Editing a nanobody against MraZ

The target is the transcriptional regulator MraZ from Actinomycetota.

Target sequence: MFFGEYEHAIDDKSRLTLPARFRDAMAGGVVLAKGLDGSVDVYPRATWEMNVVERIGRLDPLLPDTRLLQRHFFGGASEDTPDKQGRVHLPAALVRHGKLAKEVTVVGNYDHLEIWDRAAWAERLERIEGSADNVAQRLAEQHG

Starting nanobody, numbered sequentially along the chain: EVQLVESGGGLVQAGGSLRLSCVASGISELSKYMAWYRQPPGNERDWVATIYTGGAVYADSVKGRFTVSRDNAKNTLYLQMNSLEPEDTATYYCWDLANQIWGQGTLVTVSS

Modelled complex:
Amino acid sequence: MFFGEYEHAIDDKSRLTLPARFRDAMAGGVVLAKGLDGSVDVYPRATWEMNVVERIGRLDPLLPDTRLLQRHFFGGASEDTPDKQGRVHLPAALVRHGKLAKEVTVVGNYDHLEIWDRAAWAERLERIEGSADNVAQRLAEQHG
Amino acid sequence: EVQLVESGGGLVQAGGSLRLSCVASGISELSKYMAWYRQPPGNERDWVATIYTGGAVYADSVKGRFTVSRDNAKNTLYLQMNSLEPEDTATYYCWDLANQIWGQGTLVTVSS
Repeated sequence: MFFGEYEHAIDDKSRLTLPARFRDAMAGGVVLAKGLDGSVDVYPRATWEMNVVERIGRLDPLLPDTRLLQRHFFGGASEDTPDKQGRVHLPAALVRHGKLAKEVTVVGNYDHLEIWDRAAWAERLERIEGSADNVAQRLAEQHG
Repeated sequence: EVQLVESGGGLVQAGGSLRLSCVASGISELSKYMAWYRQPPGNERDWVATIYTGGAVYADSVKGRFTVSRDNAKNTLYLQMNSLEPEDTATYYCWDLANQIWGQGTLVTVSS
């Protein structure tokens, strides 16, 4: 399970060090993909296969919405294996999707990680005003 | 134009094996995500398997019996089908997820 918020930075070779507590779960390989809300998502390979590839595969492929999801998730997906220091490479297309500057926040979302621009993430949390349930849910997801 | 052509279908006895091919033309390399689907007579098109650079994912009904693979030099996707059962009888289709292109299909008939 992935939870919590971790402030990190992208280095000069477009690499991001994964939070140390998640490196074992991702050592066998990861898939980086576009998030639906403007994040760059990082999945362990097994999670990508079970929760994205299989689920989308089972959808009716003749439906326009299925084809849209396929293009979104698979058209930009990038497979990688974290290096010895737990770093993954962020392709330029995903950096553009997330509008990522050097400073990022890595957010745990149960079965995957989300990479957000640090300023954008702070702004997003501010806009969740008056929604105690959403804030409580996010705080609960940070346990670990 | 991207075109996919399946081949290798035919009549086979239950317990037998068959290898399907899907040749892609109009592209310099196969898309990262390619899939096989099948349509049993009178039924809807069912997912069989998806292959990508990191591995392959299979429907429960074919796990352990079917293997998807690819030869990028030949722009060809393969489906090796072992331990075939009558329930595997279907027209098998190749699907390119990025280009959203189906092949024309190849019929597999498994007799008991």

All structures and binding effects here are computed, and none is measured in an experiment.

Mutant 1. Q: What does Tyr33Leu do in the binder's CDR1? A: It is expected to reduce affinity greatly. Tyr33 hydrogen-bonds to the target's Trp48 and Glu79 and lies against Trp48, Phe74 and Ala77. Leucine has neither the ring nor the hydroxyl, and the mutant cannot be docked reliably. The starting design remains the running best.

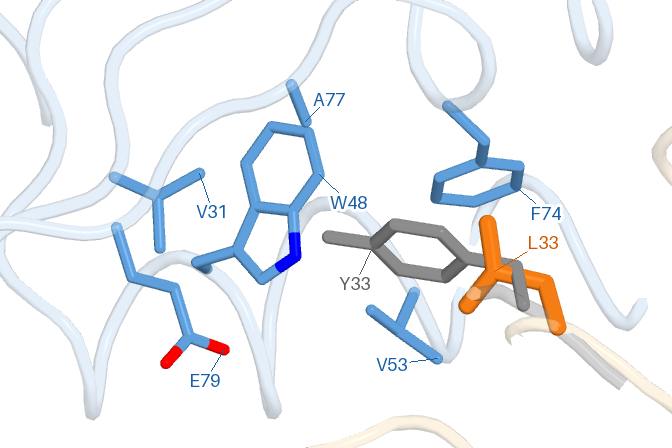
Tyr33Leu near target Trp48, Phe74, Ala77 and Glu79, with the old side chain gray, the new one orange and target residues blue. Each close-up shows one of several predicted models, with close polar atoms joined by dashes; the description keeps to bonds found in a majority of the models.

Mutant 2. Q: How do Leu97Met and Ala98Val fare together in CDR3? A: Predicted affinity is higher. Leu97 touches the target's Phe74, while the longer Met97 also reaches Gln70. Ala98 has no lasting contact, but Val98 rests on Phe74 and Gly75. The binder's Gln100 also gains a hydrogen bond to the backbone of target Arg67. Fuller nonpolar coverage of this helix probably helps, though neither edit can be credited alone. Both enter the running best.

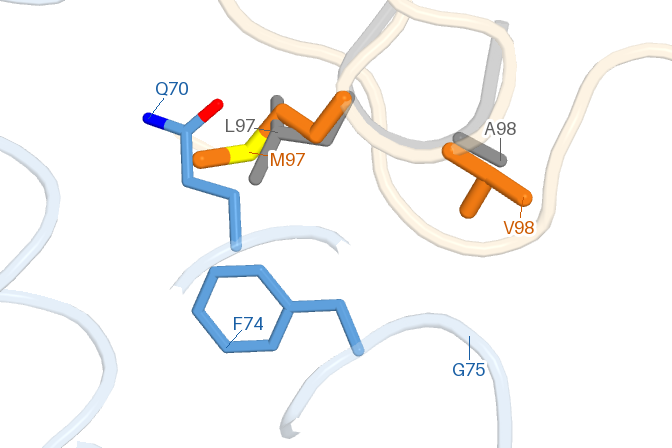
Leu97Met and Ala98Val with target Gln70, Phe74 and Gly75.

Mutant 3. Q: What happens with Tyr33Phe, which removes only the hydroxyl? A: Predicted affinity is much lower. The ring still meets the target's Trp48, Phe74 and Ala77, but the hydrogen bond to Trp48 is gone. The binder's Glu44 also comes near the like-charged target Asp60. The result suggests that the hydroxyl matters even when the packing survives. Tyr33 stays.

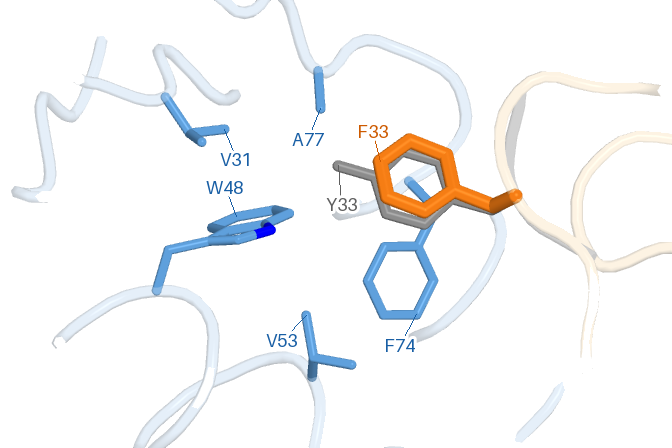
Tyr33Phe with target Trp48, Phe74 and Ala77.

Mutant 4. Q: What if Tyr33Leu is paired with Val98Thr? A: The pair is predicted to be very harmful, and no dependable binding pose emerges. The edits remove the tyrosine that bonds to target Trp48 and put a polar group where Val98 meets target Phe74 and Gly75. Tyr33Leu alone has a similar effect in mutant 1, so little can be learned about threonine. Neither edit is kept.

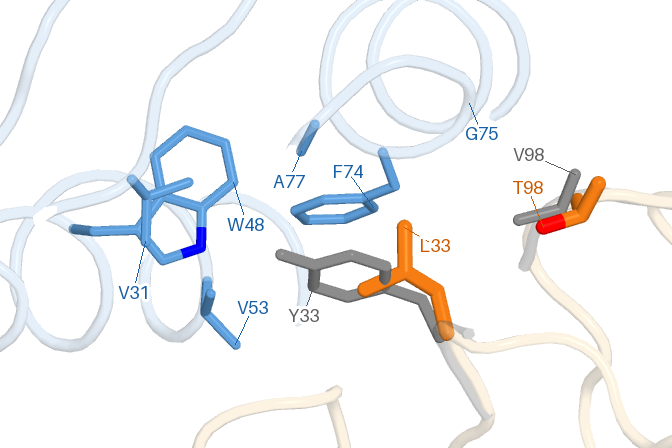
Tyr33Leu and Val98Thr, laid onto the earlier design's pose, with target Trp48, Phe74, Gly75 and Ala77.

Mutant 5. Q: How does Val57Gln affect CDR2? A: It is expected to reduce affinity. Val57 sits against Glu49, Val53 and Glu54 on a target helix, and glutamine retains only Glu54. The binder's Tyr37 and Thr50 gain hydrogen bonds to the target backbone, but its Tyr33 trades packing on Trp48 and Ala77 for Val53, and its Trp47 leaves Glu54. A compact nonpolar side chain seems to seat the binder better, and Val57 stays.

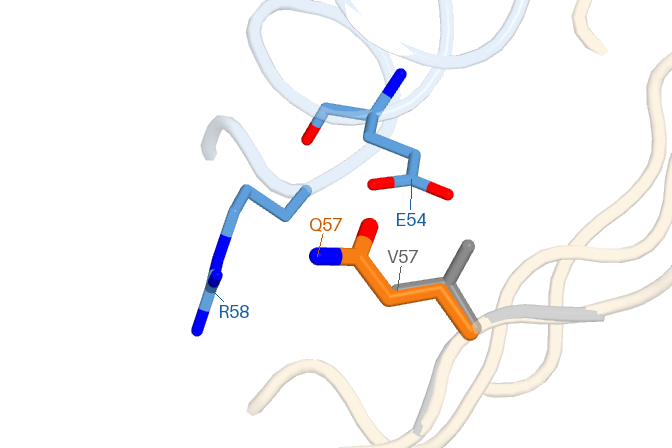
Val57Gln with target Glu54 and Arg58, the old binder laid onto the new pose.

Mutant 6. Q: What comes of Thr50Phe in CDR2 with Asn99Arg in CDR3? A: Predicted affinity falls sharply. In the running best, Thr50 rests on target Val53 and Asn99 only grazes target Arg71. A phenyl ring might crowd the first site, and arginine might be repelled at the second. The mutant's placement is too uncertain to tell, and both edits are dropped.

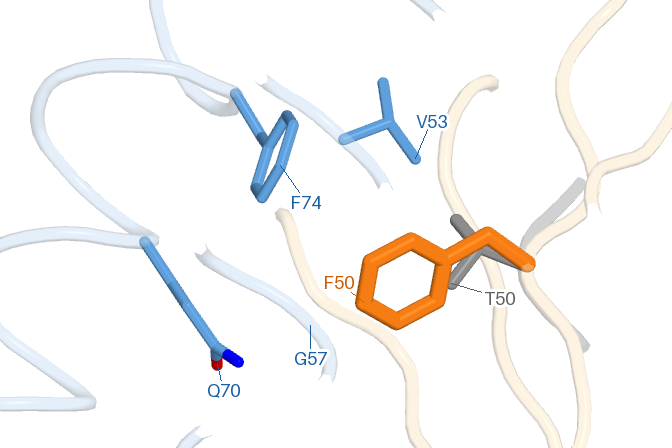
Thr50Phe with target Val53, Gly57, Gln70 and Phe74.

Mutant 7. Q: What is the effect of Tyr33Gly with Tyr52Lys? A: They are expected to reduce affinity severely, leaving no credible model of the complex. Both tyrosines lie against target Trp48, and Tyr52, in CDR2, also contacts and hydrogen-bonds to Glu49. Lysine could in principle pair with that glutamate, but stripping both rings probably costs too much. The running best is unchanged.

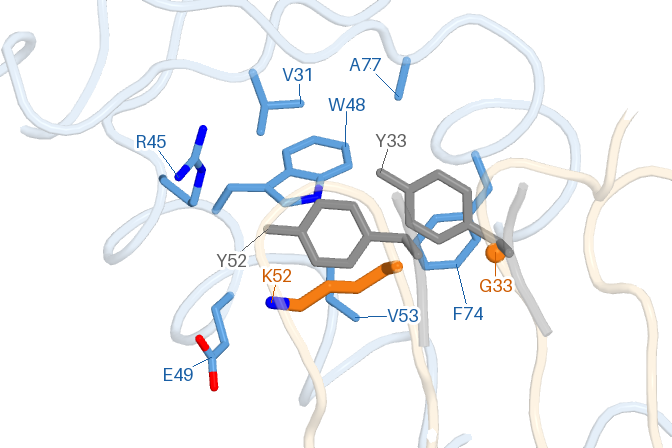
Tyr33Gly and Tyr52Lys with target Trp48, Glu49, Phe74 and Ala77.

Mutant 8. Q: How does the binder respond to Ala56Pro and Met97Gly? A: Predicted affinity is far lower, with no well-defined pose. Ala56, in CDR2, only brushes target Glu49, but proline could distort its loop. Glycine removes the side chain that covers target Gln70 and Phe74. Either edit could be responsible, and neither is carried forward.

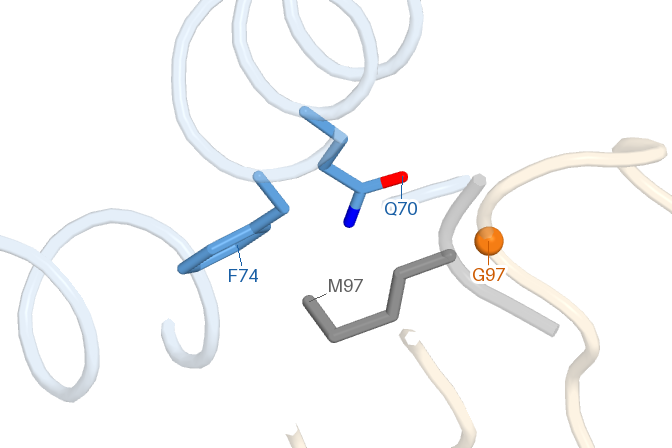
Met97Gly with target Gln70 and Phe74.

Mutant 9. Q: What does Gly55His do in CDR2? A: It is predicted to be helpful. Gly55 makes only a glancing contact with target Glu49, whereas histidine lies against the target's Arg45 and hydrogen-bonds to it. An uncharged imidazole can both stack with arginine and accept a hydrogen bond, which likely explains the gain. His55 joins the running best.

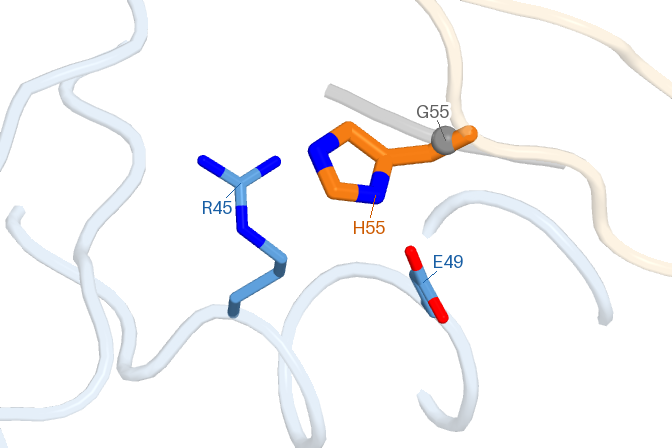
Gly55His with target Arg45 and Glu49.

Mutant 10. Q: What about Thr50Arg on its own? A: This edit is predicted to be strongly harmful. The small threonine fits against target Val53, while the arginine mutant finds no convincing position on the target. Together with the phenylalanine in mutant 6, this suggests there is little room for a large side chain here. Thr50 stays.

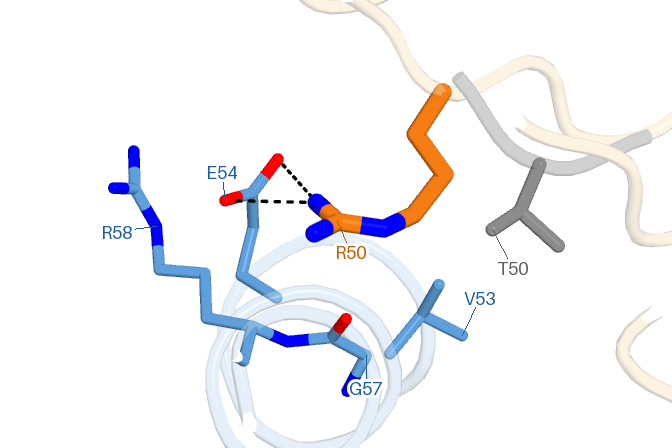
Thr50Arg with target Val53, Glu54, Gly57 and Arg58.

Mutant 11. Q: How does Trp95His fare in CDR3? A: It is expected to enhance affinity. Histidine keeps the tryptophan's hydrogen bond to target Gln70 but gives up its contact with Arg67. The binder's Gln100 switches its hydrogen bond from the Arg67 backbone to Gln70, the backbone of its Asn99 bonds to target Arg71, and its framework Arg45 meets target Pro61. The smaller ring may let these neighbors settle closer. His95 is carried forward.

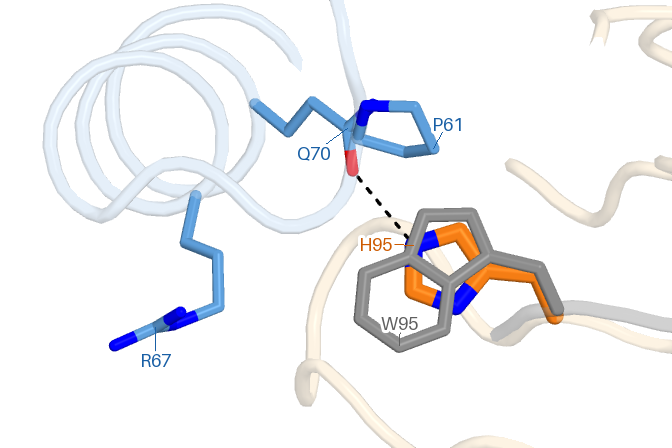
Trp95His with target Pro61, Arg67 and Gln70.

Mutant 12. Q: What follows from Met97Ile with Val98Ala? A: Predicted affinity is lower. Ile97 still reaches target Gln70 and Phe74, but Ala98 leaves Phe74 and only skims Arg71 and Gly75. The binder also loses hydrogen bonds from His95 to Gln70 and from Tyr37 to the Gly57 backbone, along with Trp47's contact with Arg58. Thinner coverage of Phe74 is a plausible cause, although isoleucine's branching may contribute. Met97 and Val98 stay.

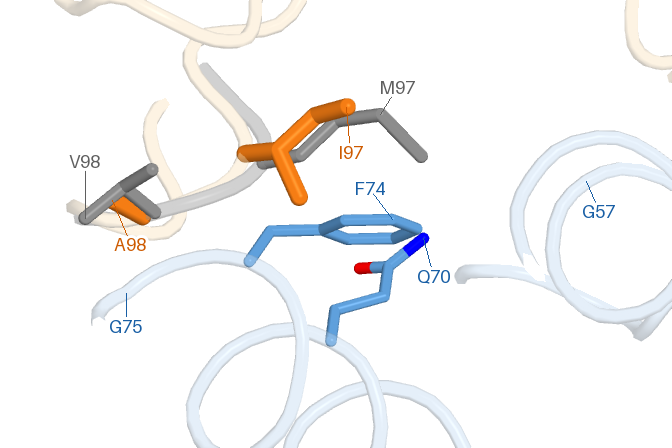
Met97Ile and Val98Ala with target Gln70, Phe74 and Gly75.

Mutant 13. Q: What does Tyr52Ile do? A: The edit is predicted to be harmful. Tyr52 spans the target's Trp48, Glu49 and Glu79 and hydrogen-bonds to Glu49. Isoleucine meets only Val53, and the binder's neighboring Thr53 stops packing against Glu79. The site appears to want a broad ring with a polar tip, so Tyr52 is retained.

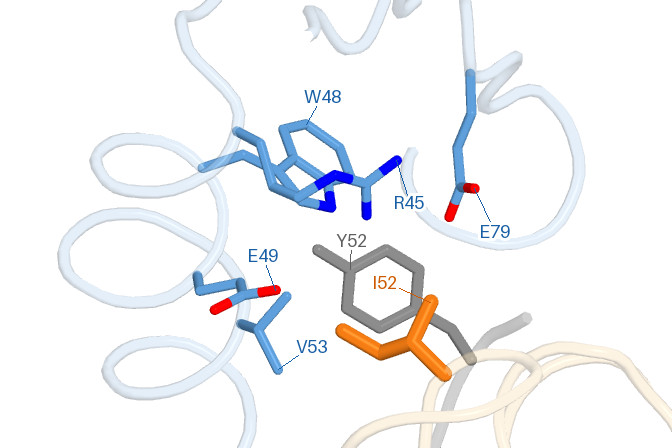
Tyr52Ile with target Trp48, Glu49, Val53 and Glu79.

Mutant 14. Q: How do Thr53Asn in CDR2 and Gln100Asp in CDR3 perform? A: Together they are expected to reduce affinity. Asn53 still touches Glu79 on a target strand but lacks threonine's hydrogen bond to it. Asp100 forms a salt bridge with target Arg67, yet gives up glutamine's contact with Arg71 and bond to Gln70. Hydrogen bonds from the binder's Tyr37 to Gln70 and its Asn99 backbone to Arg71 also disappear. The salt bridge apparently cannot offset the combined losses, and neither edit is kept.

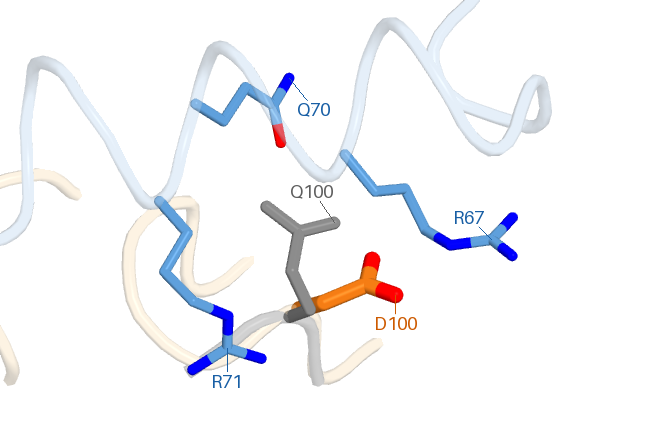
Gln100Asp with target Arg67, Gln70 and Arg71.

Mutant 15. Q: What is the outcome of Val57Asn? A: Predicted affinity drops steeply. Asparagine bonds to the backbone of target Glu49 and touches Glu54, but loses valine's packing on Glu49 and Val53. The binder's Tyr33 and Tyr52 pick up Val53, and Tyr52 bonds to Glu79. Meanwhile its Tyr33 leaves Ala77, its Tyr37 loses the bond to Gln70 and its Arg45 leaves Pro61. As with glutamine, an amide here seems to unsettle the wider interface. Val57 stays.

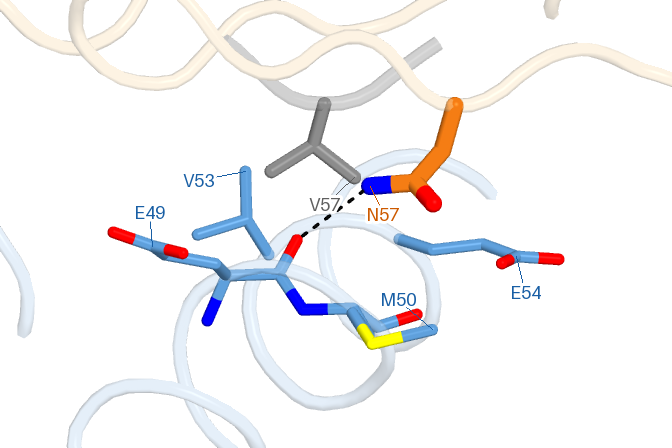
Val57Asn with target Glu49, Val53 and Glu54.

The best design overall is mutant 11, which carries Gly55His, Trp95His, Leu97Met and Ala98Val. Its interface is modelled with confidence, and its predicted affinity is much higher than that of the starting nanobody.

Final sequence: EVQLVESGGGLVQAGGSLRLSCVASGISELSKYMAWYRQPPGNERDWVATIYTGHAVYADSVKGRFTVSRDNAKNTLYLQMNSLEPEDTATYYCHDMVNQIWGQGTLVTVSS

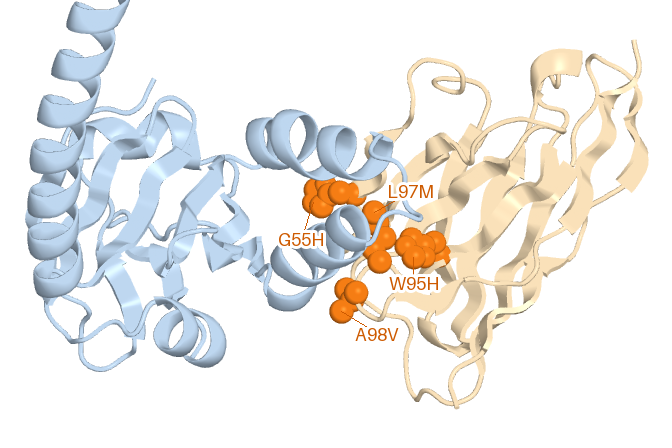
The final complex, with the target pale blue, the binder pale orange and side chains that differ from the start as orange spheres.

So what does MraZ want from a binder? The predictions favor tyrosines at binder positions 33 and 52, with rings against target Trp48 and hydroxyls available to bond with Trp48 and Glu49. Around target Val53 they favor compact side chains, as in Thr50 and Val57. Target Phe74 suits nonpolar cover from the Met97 and Val98 pair. Histidine is favored at position 55, facing target Arg45, and at position 95, where it bonds to Gln70 alongside Gln100. The binder's Thr53 adds a bond to target Glu79. Framework residues Tyr37, Arg45, Trp47 and Trp102 together cover the target from Glu54 to Leu62, though edits to them are untested.

The predictions argue against replacing either tyrosine, adding bulk at position 50, placing an amide at 57, or trimming the pair at 97 and 98. They also give little reason to accept a new hydrogen bond or salt bridge when it comes at the cost of established contacts.